A binder for this site on a bacterial DUF2185 domain-containing protein has to handle two kinds of chemistry side by side. A cluster of acidic side chains, costly to pull out of water without polar partners, lies next to a patch of aromatic and aliphatic ones. The binder here is a nanobody (VHH). All the structures and binding outcomes that follow come from computation, and none has been measured.

Target sequence: MFGIFKKKEVEWPFDQPKNCAVFTIRQIIEGECPIQVVYHDLEDDGWQFVSNIEYTMEDAKLVGFEEITKIDPTVFEVAKIEPGYHAWRNKVGDKWTITKTPNNWGQIRVMSSKASQIEK

Starting nanobody: EVQLVESGGGLVQPGGSLRLSCAASGFTFSFYAMSWVRQAPGKGLEWIGRIYINGRTKYNPSLESLVTISRDNSKNTLYLQMNSLRAEDTATYYCARRSGFLRGAKYSLGEEVWGQGTTVTVSS

Co-folded model of the target and the binder:
Amino acid sequence: MFGIFKKKEVEWPFDQPKNCAVFTIRQIIEGECPIQVVYHDLEDDGWQFVSNIEYTMEDAKLVGFEEITKIDPTVFEVAKIEPGYHAWRNKVGDKWTITKTPNNWGQIRVMSSKASQIEK
Amino acid sequence: EVQLVESGGGLVQPGGSLRLSCAASGFTFSFYAMSWVRQAPGKGLEWIGRIYINGRTKYNPSLESLVTISRDNSKNTLYLQMNSLRAEDTATYYCARRSGFLRGAKYSLGEEVWGQGTTVTVSS
């Protein structure tokens, strides 16, 4: 008679702790759409979980990293993407495609915004 | 209405320390990376550093040993701690909100926003 084997404990594969805040959108949290795009940001090693729908900053939600993985455990498949890349798919069940994320441009924009504020 | 208001500037002796504050209003502070920038009299803008939503920081290497950036999301406040101040640290200090960072968002990206600055004078 074989004994009951415990499943191996899954090591947390992400480079941020389980309780780290990550971005997602209301529509994913509310179950309206699946996770279709996963970003690993170069600027802060942060992670974002979004979909192929149209959304705005008004839809933004910060949740715990572990909470988002419980919504869709297939995000573990892309835990190894390097900072500055994102993974995407057209629908649940598709293979993830890894693509370099276009660079964000930061410091020079601060100067132009200040000029705009002053000249009002 | 998005606003950033710096405070805590003033006259300080060389070798002294100072903590600047930046009070934020009119937006969800915890959603944005924040930066400190300074401008010495007659000089261009010099980036000091940035703090991200997860608390990680990135500093201008030439200032890294002198400054510490922190944030308190419950108070909507950004801080700059400066130590071992020198005459060349005399400047107007500005906080700035970085433009939008939710990937793929449409019609909602804000532009970078600056405060009006607070002046620090390091003199004996």

Residues are numbered sequentially along each chain, without an antibody numbering scheme. In the starting model, the nanobody's CDR2 faces the target's acidic E43, D44 and D45. Binder residues F31, I53 and L102 gather around target F23, and CDR3 also runs along target E54 to T56.

Trial 1 makes the substitution Y52R in CDR2, where the tyrosine rests against target E43 and D44 and hydrogen-bonds to the E43 backbone. Predicted affinity falls relative to the starting design. The variant cannot be placed on the target with confidence, so its contacts offer no explanation, but nearby acids are evidently no guarantee that a positive charge will help.

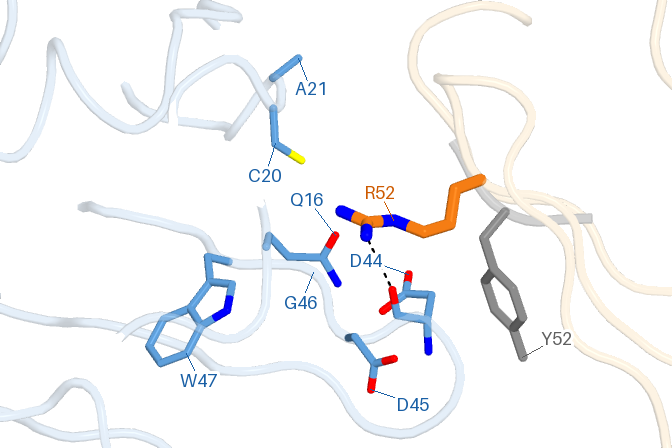
Y52R near target residues including D44, D45 and W47, with the old side chain in gray, the new one in orange and the target's residues in blue. Each close-up shows one of several predicted models, with close polar atoms joined by dashes; only those that persist from model to model count as bonds in the text.

Trial 2 tests A33S in CDR1, at an alanine with no steady contact with the target. The predicted effect is positive, and A33S is carried forward in the best design so far. The serine has no steady contact either, although binder K106 gains a salt bridge to target E54. Any benefit is probably indirect, perhaps through the way the loops settle.

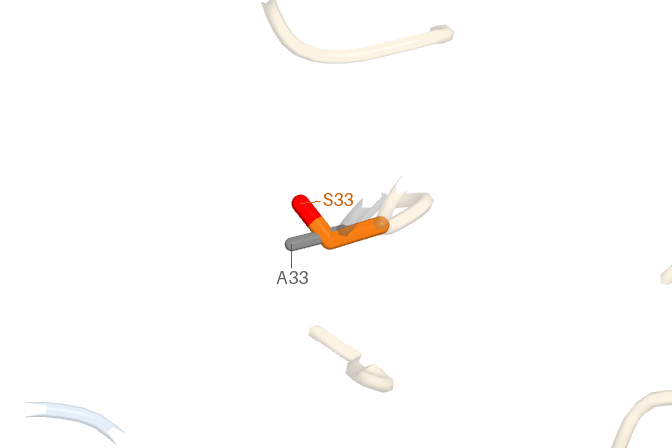
A33S, with no target residue close enough to be drawn.

In trial 3, F101Y adds a hydroxyl to a CDR3 residue whose backbone hydrogen-bonds to target Q48. The substitution is predicted to be neutral and is not kept. The backbone bond persists, while binder S108 gains contact with target I108 and binder R56 loses contact with target D44. A bond made by the main chain plausibly has little use for an extra hydroxyl.

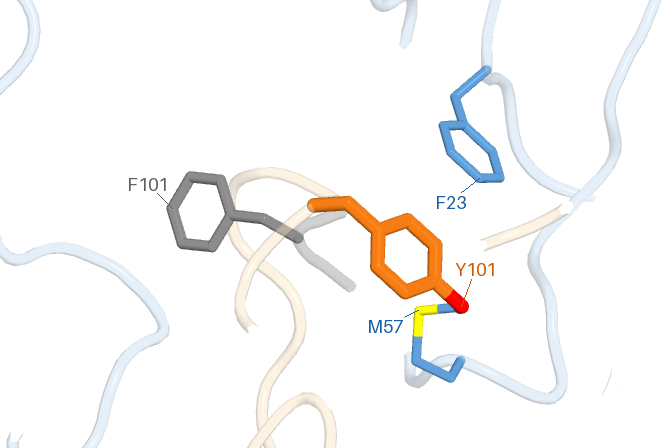
F101Y beside target F23 and M57.

Trial 4, K58Y, replaces a CDR2 lysine that, in the best design so far, hydrogen-bonds to the backbone of target E43. The variant ranks lower. Tyrosine only grazes E43, which suggests that a rigid ring cannot put its donor where the flexible lysine does.

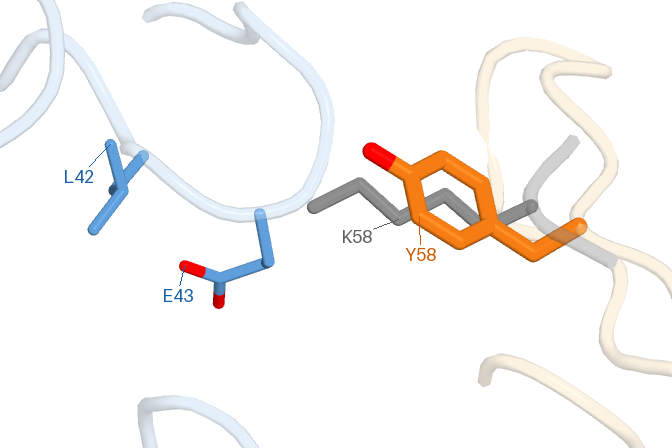
K58Y beside target L42 and E43.

Trial 5 makes Y52F, removing the hydroxyl from the tyrosine that hydrogen-bonds to target E43 and lies against E43 and D44. Predicted affinity is essentially unchanged, and tyrosine stays. Phenylalanine touches both acids without the hydrogen bond, so that bond seems to be worth little, perhaps because it barely repays the water it displaces.

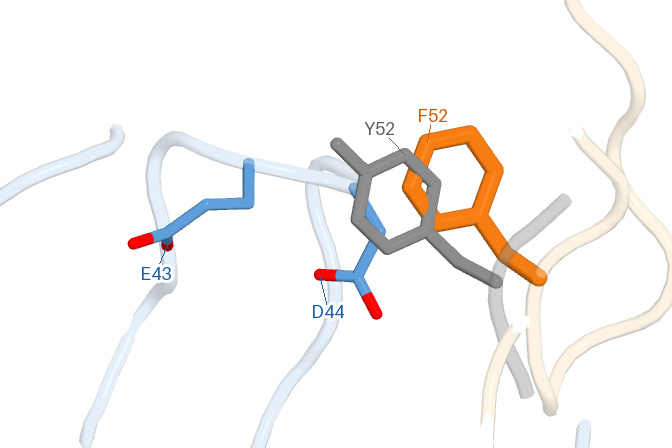
Y52F with target E43 and D44.

Trial 6 introduces E112D, shortening a CDR3 glutamate that only brushes target M111 and K114. This is predicted to be strongly deleterious. No reliable bound arrangement emerges, and the glutamate's faint contacts do not account for so large a loss. Since the charge is the same, reach or local backbone preference may matter.

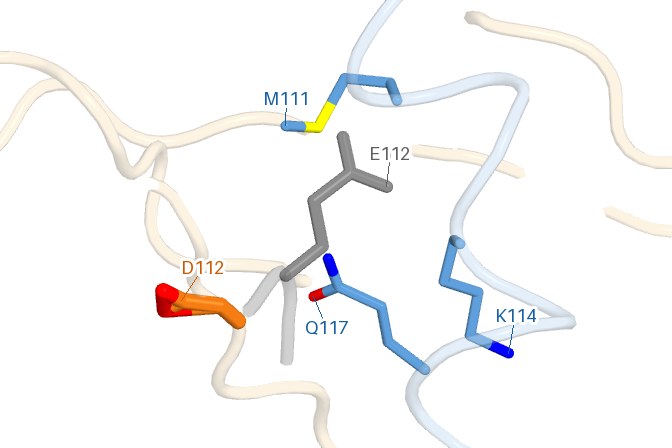
E112D near target M111, K114 and Q117.

Trial 7, F101L, exchanges the aromatic ring for a branched aliphatic group at the residue whose backbone bonds to target Q48. The variant ranks about level with the best design so far, which keeps its phenylalanine. Leucine makes the same backbone bond. Taken with F101Y, this suggests that the main chain does the work and that several sizeable side chains will serve.

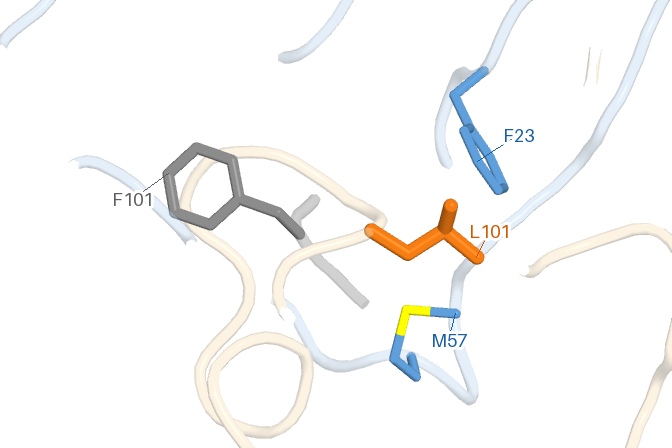
F101L beside target F23 and M57.

In trial 8, A105Y enlarges a CDR3 alanine that sits against target Y55 and T56. The substitution is predicted to impair binding. The modelled complex is too uncertain to assign new contacts. One possibility is that the loop lies so close to the target here that a methyl group fits and a ring does not.

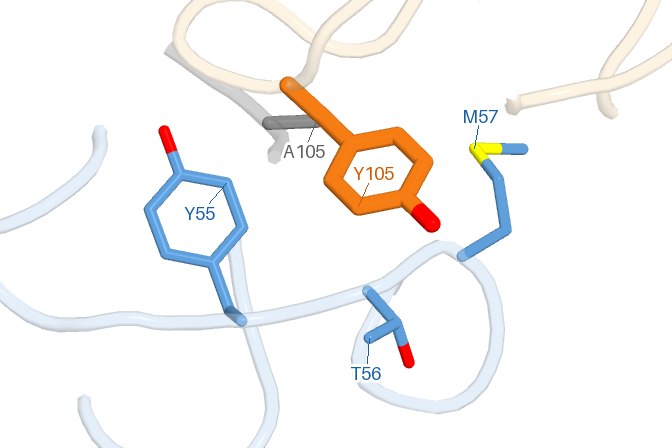
A105Y with target Y55, T56 and M57.

Trial 9 tests E112A, removing the carboxylate from the residue that lightly touches target M111 and K114. The predicted effect is negative, and the binder's placement is again uncertain. Alanine costs less than aspartate does, so charge alone cannot explain the preference for glutamate. A misplaced acid may be worse than none.

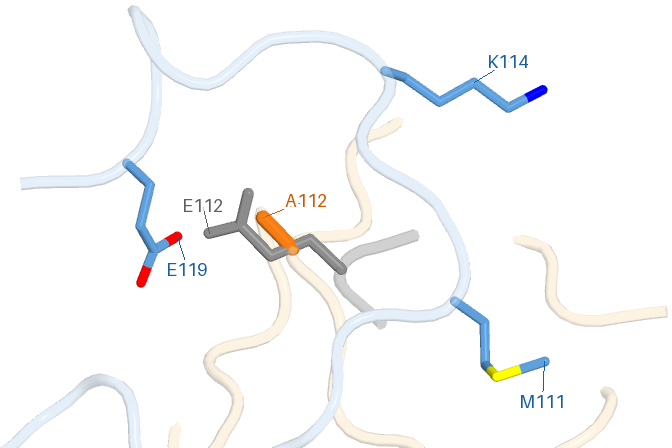
E112A near target M111, K114 and E119.

Trial 10 makes R56N in CDR2, where arginine leans on target D44 and forms a salt bridge with D45. Predicted affinity holds steady, and arginine is retained. Asparagine hydrogen-bonds to target Q16 instead. Either the new bond compensates, or the salt bridge contributes little, as is common for ion pairs exposed to water.

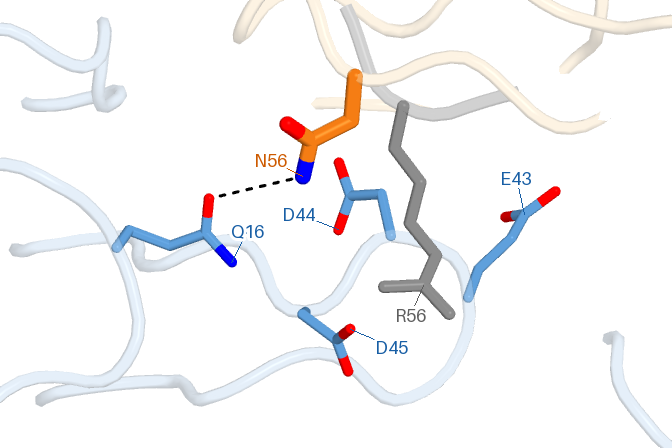
R56N among target Q16, E43, D44 and D45.

Trial 11, L102P, alters the CDR3 leucine nestled among target F23, Y55, M57 and A60. Predicted affinity falls sharply, and no dependable model of the complex results. Proline probably covers less of this hydrophobic patch. It also lacks a backbone NH and restricts the main chain, which could disturb the bonds that binder F101 and R103 make on either side.

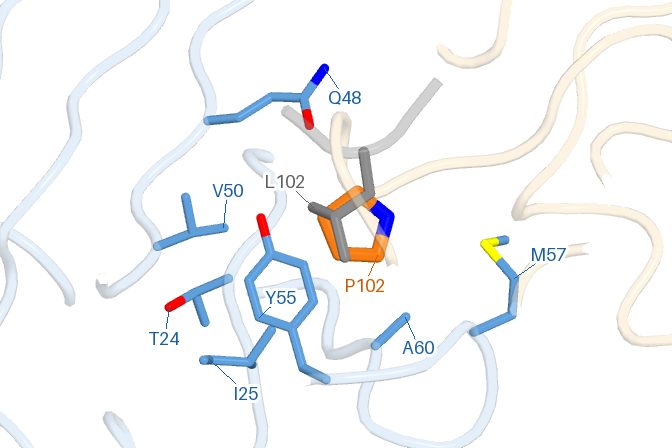
L102P with target residues including I25, Y55, M57 and A60.

Trial 12 introduces L109N at a CDR3 leucine that has no lasting contact with the target. The substitution is predicted to be beneficial and joins A33S in the best design so far. Asparagine only skims target M57, while binder S35 gains a hydrogen bond to target E119. Local contacts explain little, though a polar residue may suit this spot better than a leucine with no steady partner on the target.

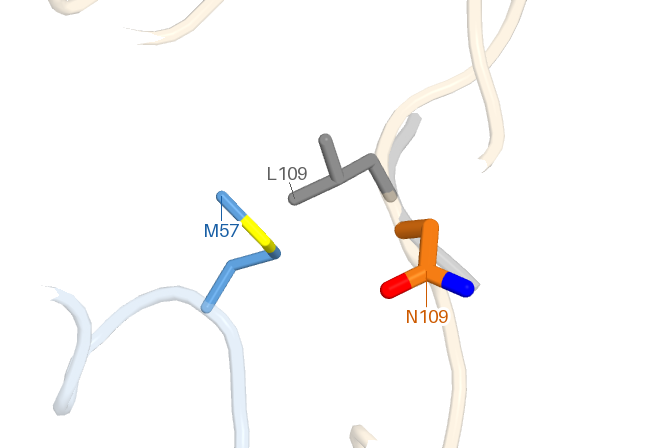
L109N near target M57.

In trial 13, K106P replaces a CDR3 lysine that lies against target E54, forms a salt bridge with it, and makes a backbone-to-backbone hydrogen bond with target Y55. The variant ranks lower. Proline keeps none of these and rests on target T56. Having neither a charge nor an amide hydrogen, it probably pays for both losses, which this trial cannot separate.

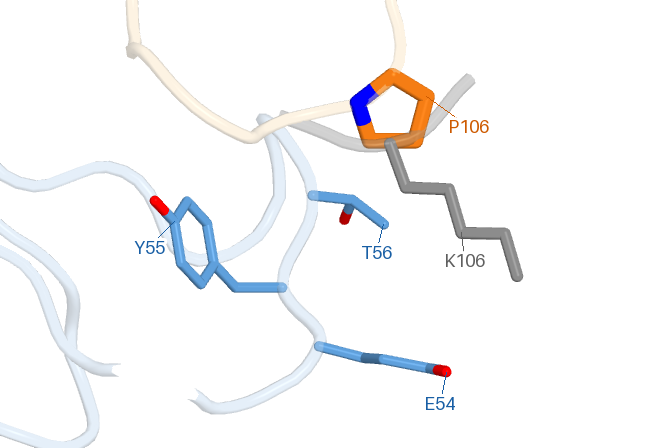
K106P with target E54, Y55 and T56.

Trial 14, G104W, puts tryptophan at a CDR3 glycine in glancing contact with target Y55. The predicted effect is strongly negative. Tryptophan hydrogen-bonds to target Y39, lies against target W105 and G106, and pairs with the G106 backbone. However, binder R103 no longer packs against target Q48, and binder S35 loses its bond to target E119. The bulk likely distorts a loop that relies on glycine's size or flexibility, at a cost the new contacts cannot repay.

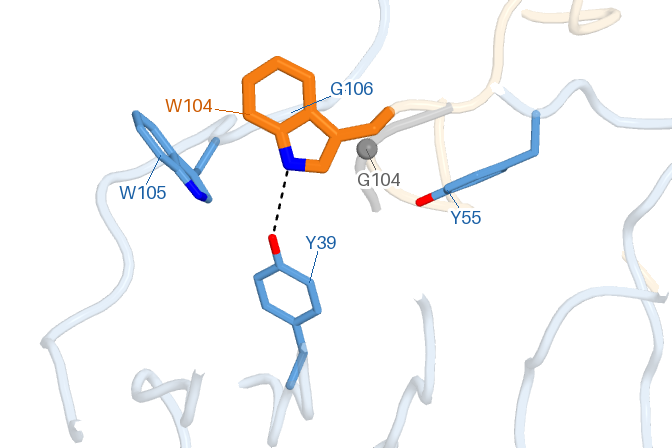
G104W among target Y39, Y55, W105 and G106.

Trial 15 tests N54R in CDR2, where asparagine hydrogen-bonds to the backbone of target D44. It is predicted to be deleterious. Arginine forms a salt bridge with D44, touches target G46 and bonds to the target A21 backbone, and binder F101 and R103 gain contacts with the acidic cluster. Against that, binder R50 loses its salt bridge to target E43, binder Y52 its contact with D44, and binder S35 its bond to target E119. Accommodating the long side chain seems to cost more than it brings.

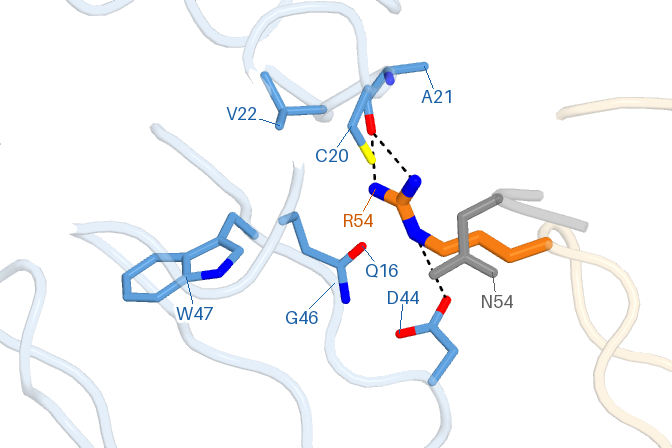
N54R with target residues including A21, D44 and G46.

Trial 16 makes R50H, at a CDR2 arginine that forms salt bridges with target E43 and E119. Predicted affinity falls. Histidine finds no steady partner, and the binder shifts, trading framework contacts with target I118 for others with target M111 and A115. Shorter and mostly uncharged at neutral pH, histidine presumably cannot hold the acids as arginine does.

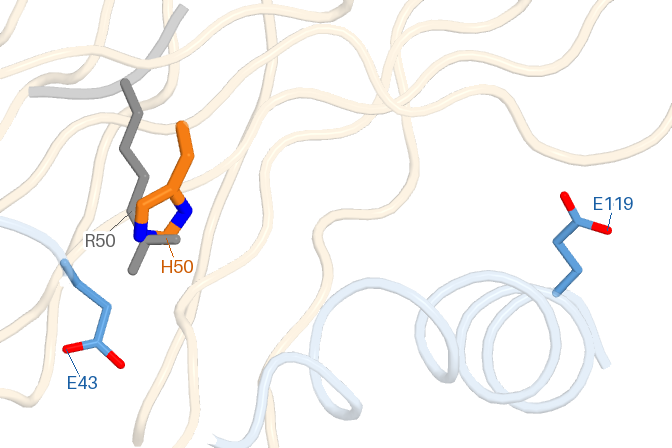
R50H with target E43 and E119.

In trial 17, Y52N puts a small amide in place of the ring that contacts target E43 and D44 and hydrogen-bonds to E43. It is predicted to improve binding and is carried forward. Asparagine sits against D44 and bonds to its backbone. The binder shifts, so that its S33 bonds to D44, its R50 bonds to the E43 backbone and its L45 meets target V110, while some contacts, including that of binder F31 with target A60, are lost. A compact polar group may let CDR2 settle against the acidic loop in a way that tyrosine, phenylalanine and arginine do not.

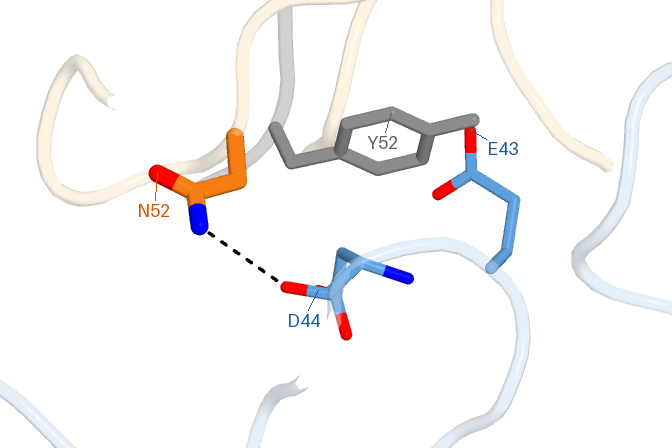
Y52N with target E43 and D44.

Trial 18, L102F, places a ring where leucine meets target F23, Y55, M57 and A60. The variant ranks lower than the best design so far. Phenylalanine keeps those partners and adds target Q48 and V50, but the binder moves. Its R98 trades a salt bridge with target D41 for one with E119, and its L45 and A96 lose target V110 and I108. The ring may overfill a space that leucine fits and proline cannot fill.

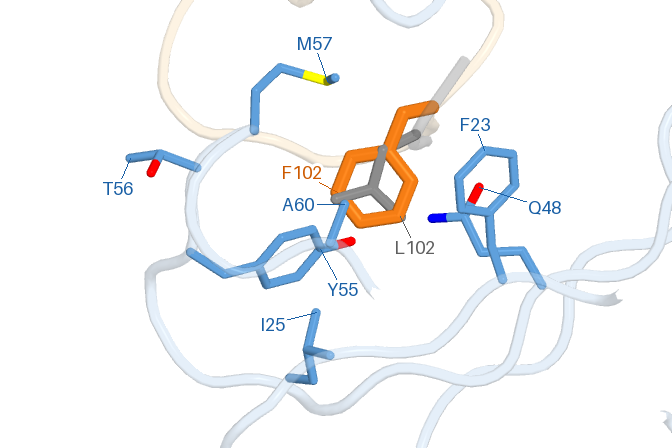
L102F with target residues including F23, Q48, V50, Y55 and M57.

The best design overall carries A33S, Y52N and L109N. It ranks far higher than the start in predicted affinity, and its interface is modelled with confidence.

Final nanobody: EVQLVESGGGLVQPGGSLRLSCAASGFTFSFYSMSWVRQAPGKGLEWIGRININGRTKYNPSLESLVTISRDNSKNTLYLQMNSLRAEDTATYYCARRSGFLRGAKYSNGEEVWGQGTTVTVSS

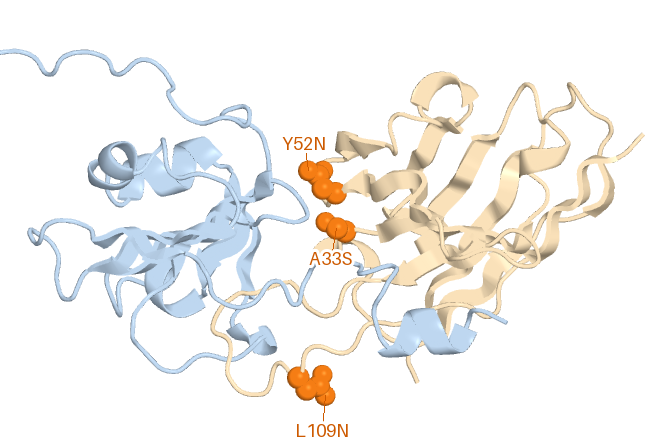
The whole final complex, with the target in pale blue, the binder in pale orange and the side chains that differ from the start as orange spheres.

Against this target, the predictions favor a closely fitted CDR3. Binder position 102 does best with leucine on the hydrophobic patch around target F23 and M57, positions 104 and 105 with glycine and alanine, and position 106 with a lysine that pairs with target E54 while its backbone bonds to Y55. Binder R103, never varied here, engages target D41, Q48 and Y55. Glutamate is preferred at 112, where it ends up paired with target R109, and asparagine over leucine at binder position 109. Position 101 accepts phenylalanine, tyrosine or leucine.

Toward the target's acidic loop, the predictions favor short hydrogen-bonding side chains at binder positions 33, 52 and 54, supported by the long, positive R50 and K58, while the charge at 56 appears dispensable. They disfavor arginine at 52 or 54, proline at 102 or 106, and aromatic rings at 58, 102, 104 or 105. Above all, they weigh against extra charge or bulk that gains local contacts by displacing those the rest of the binder already makes.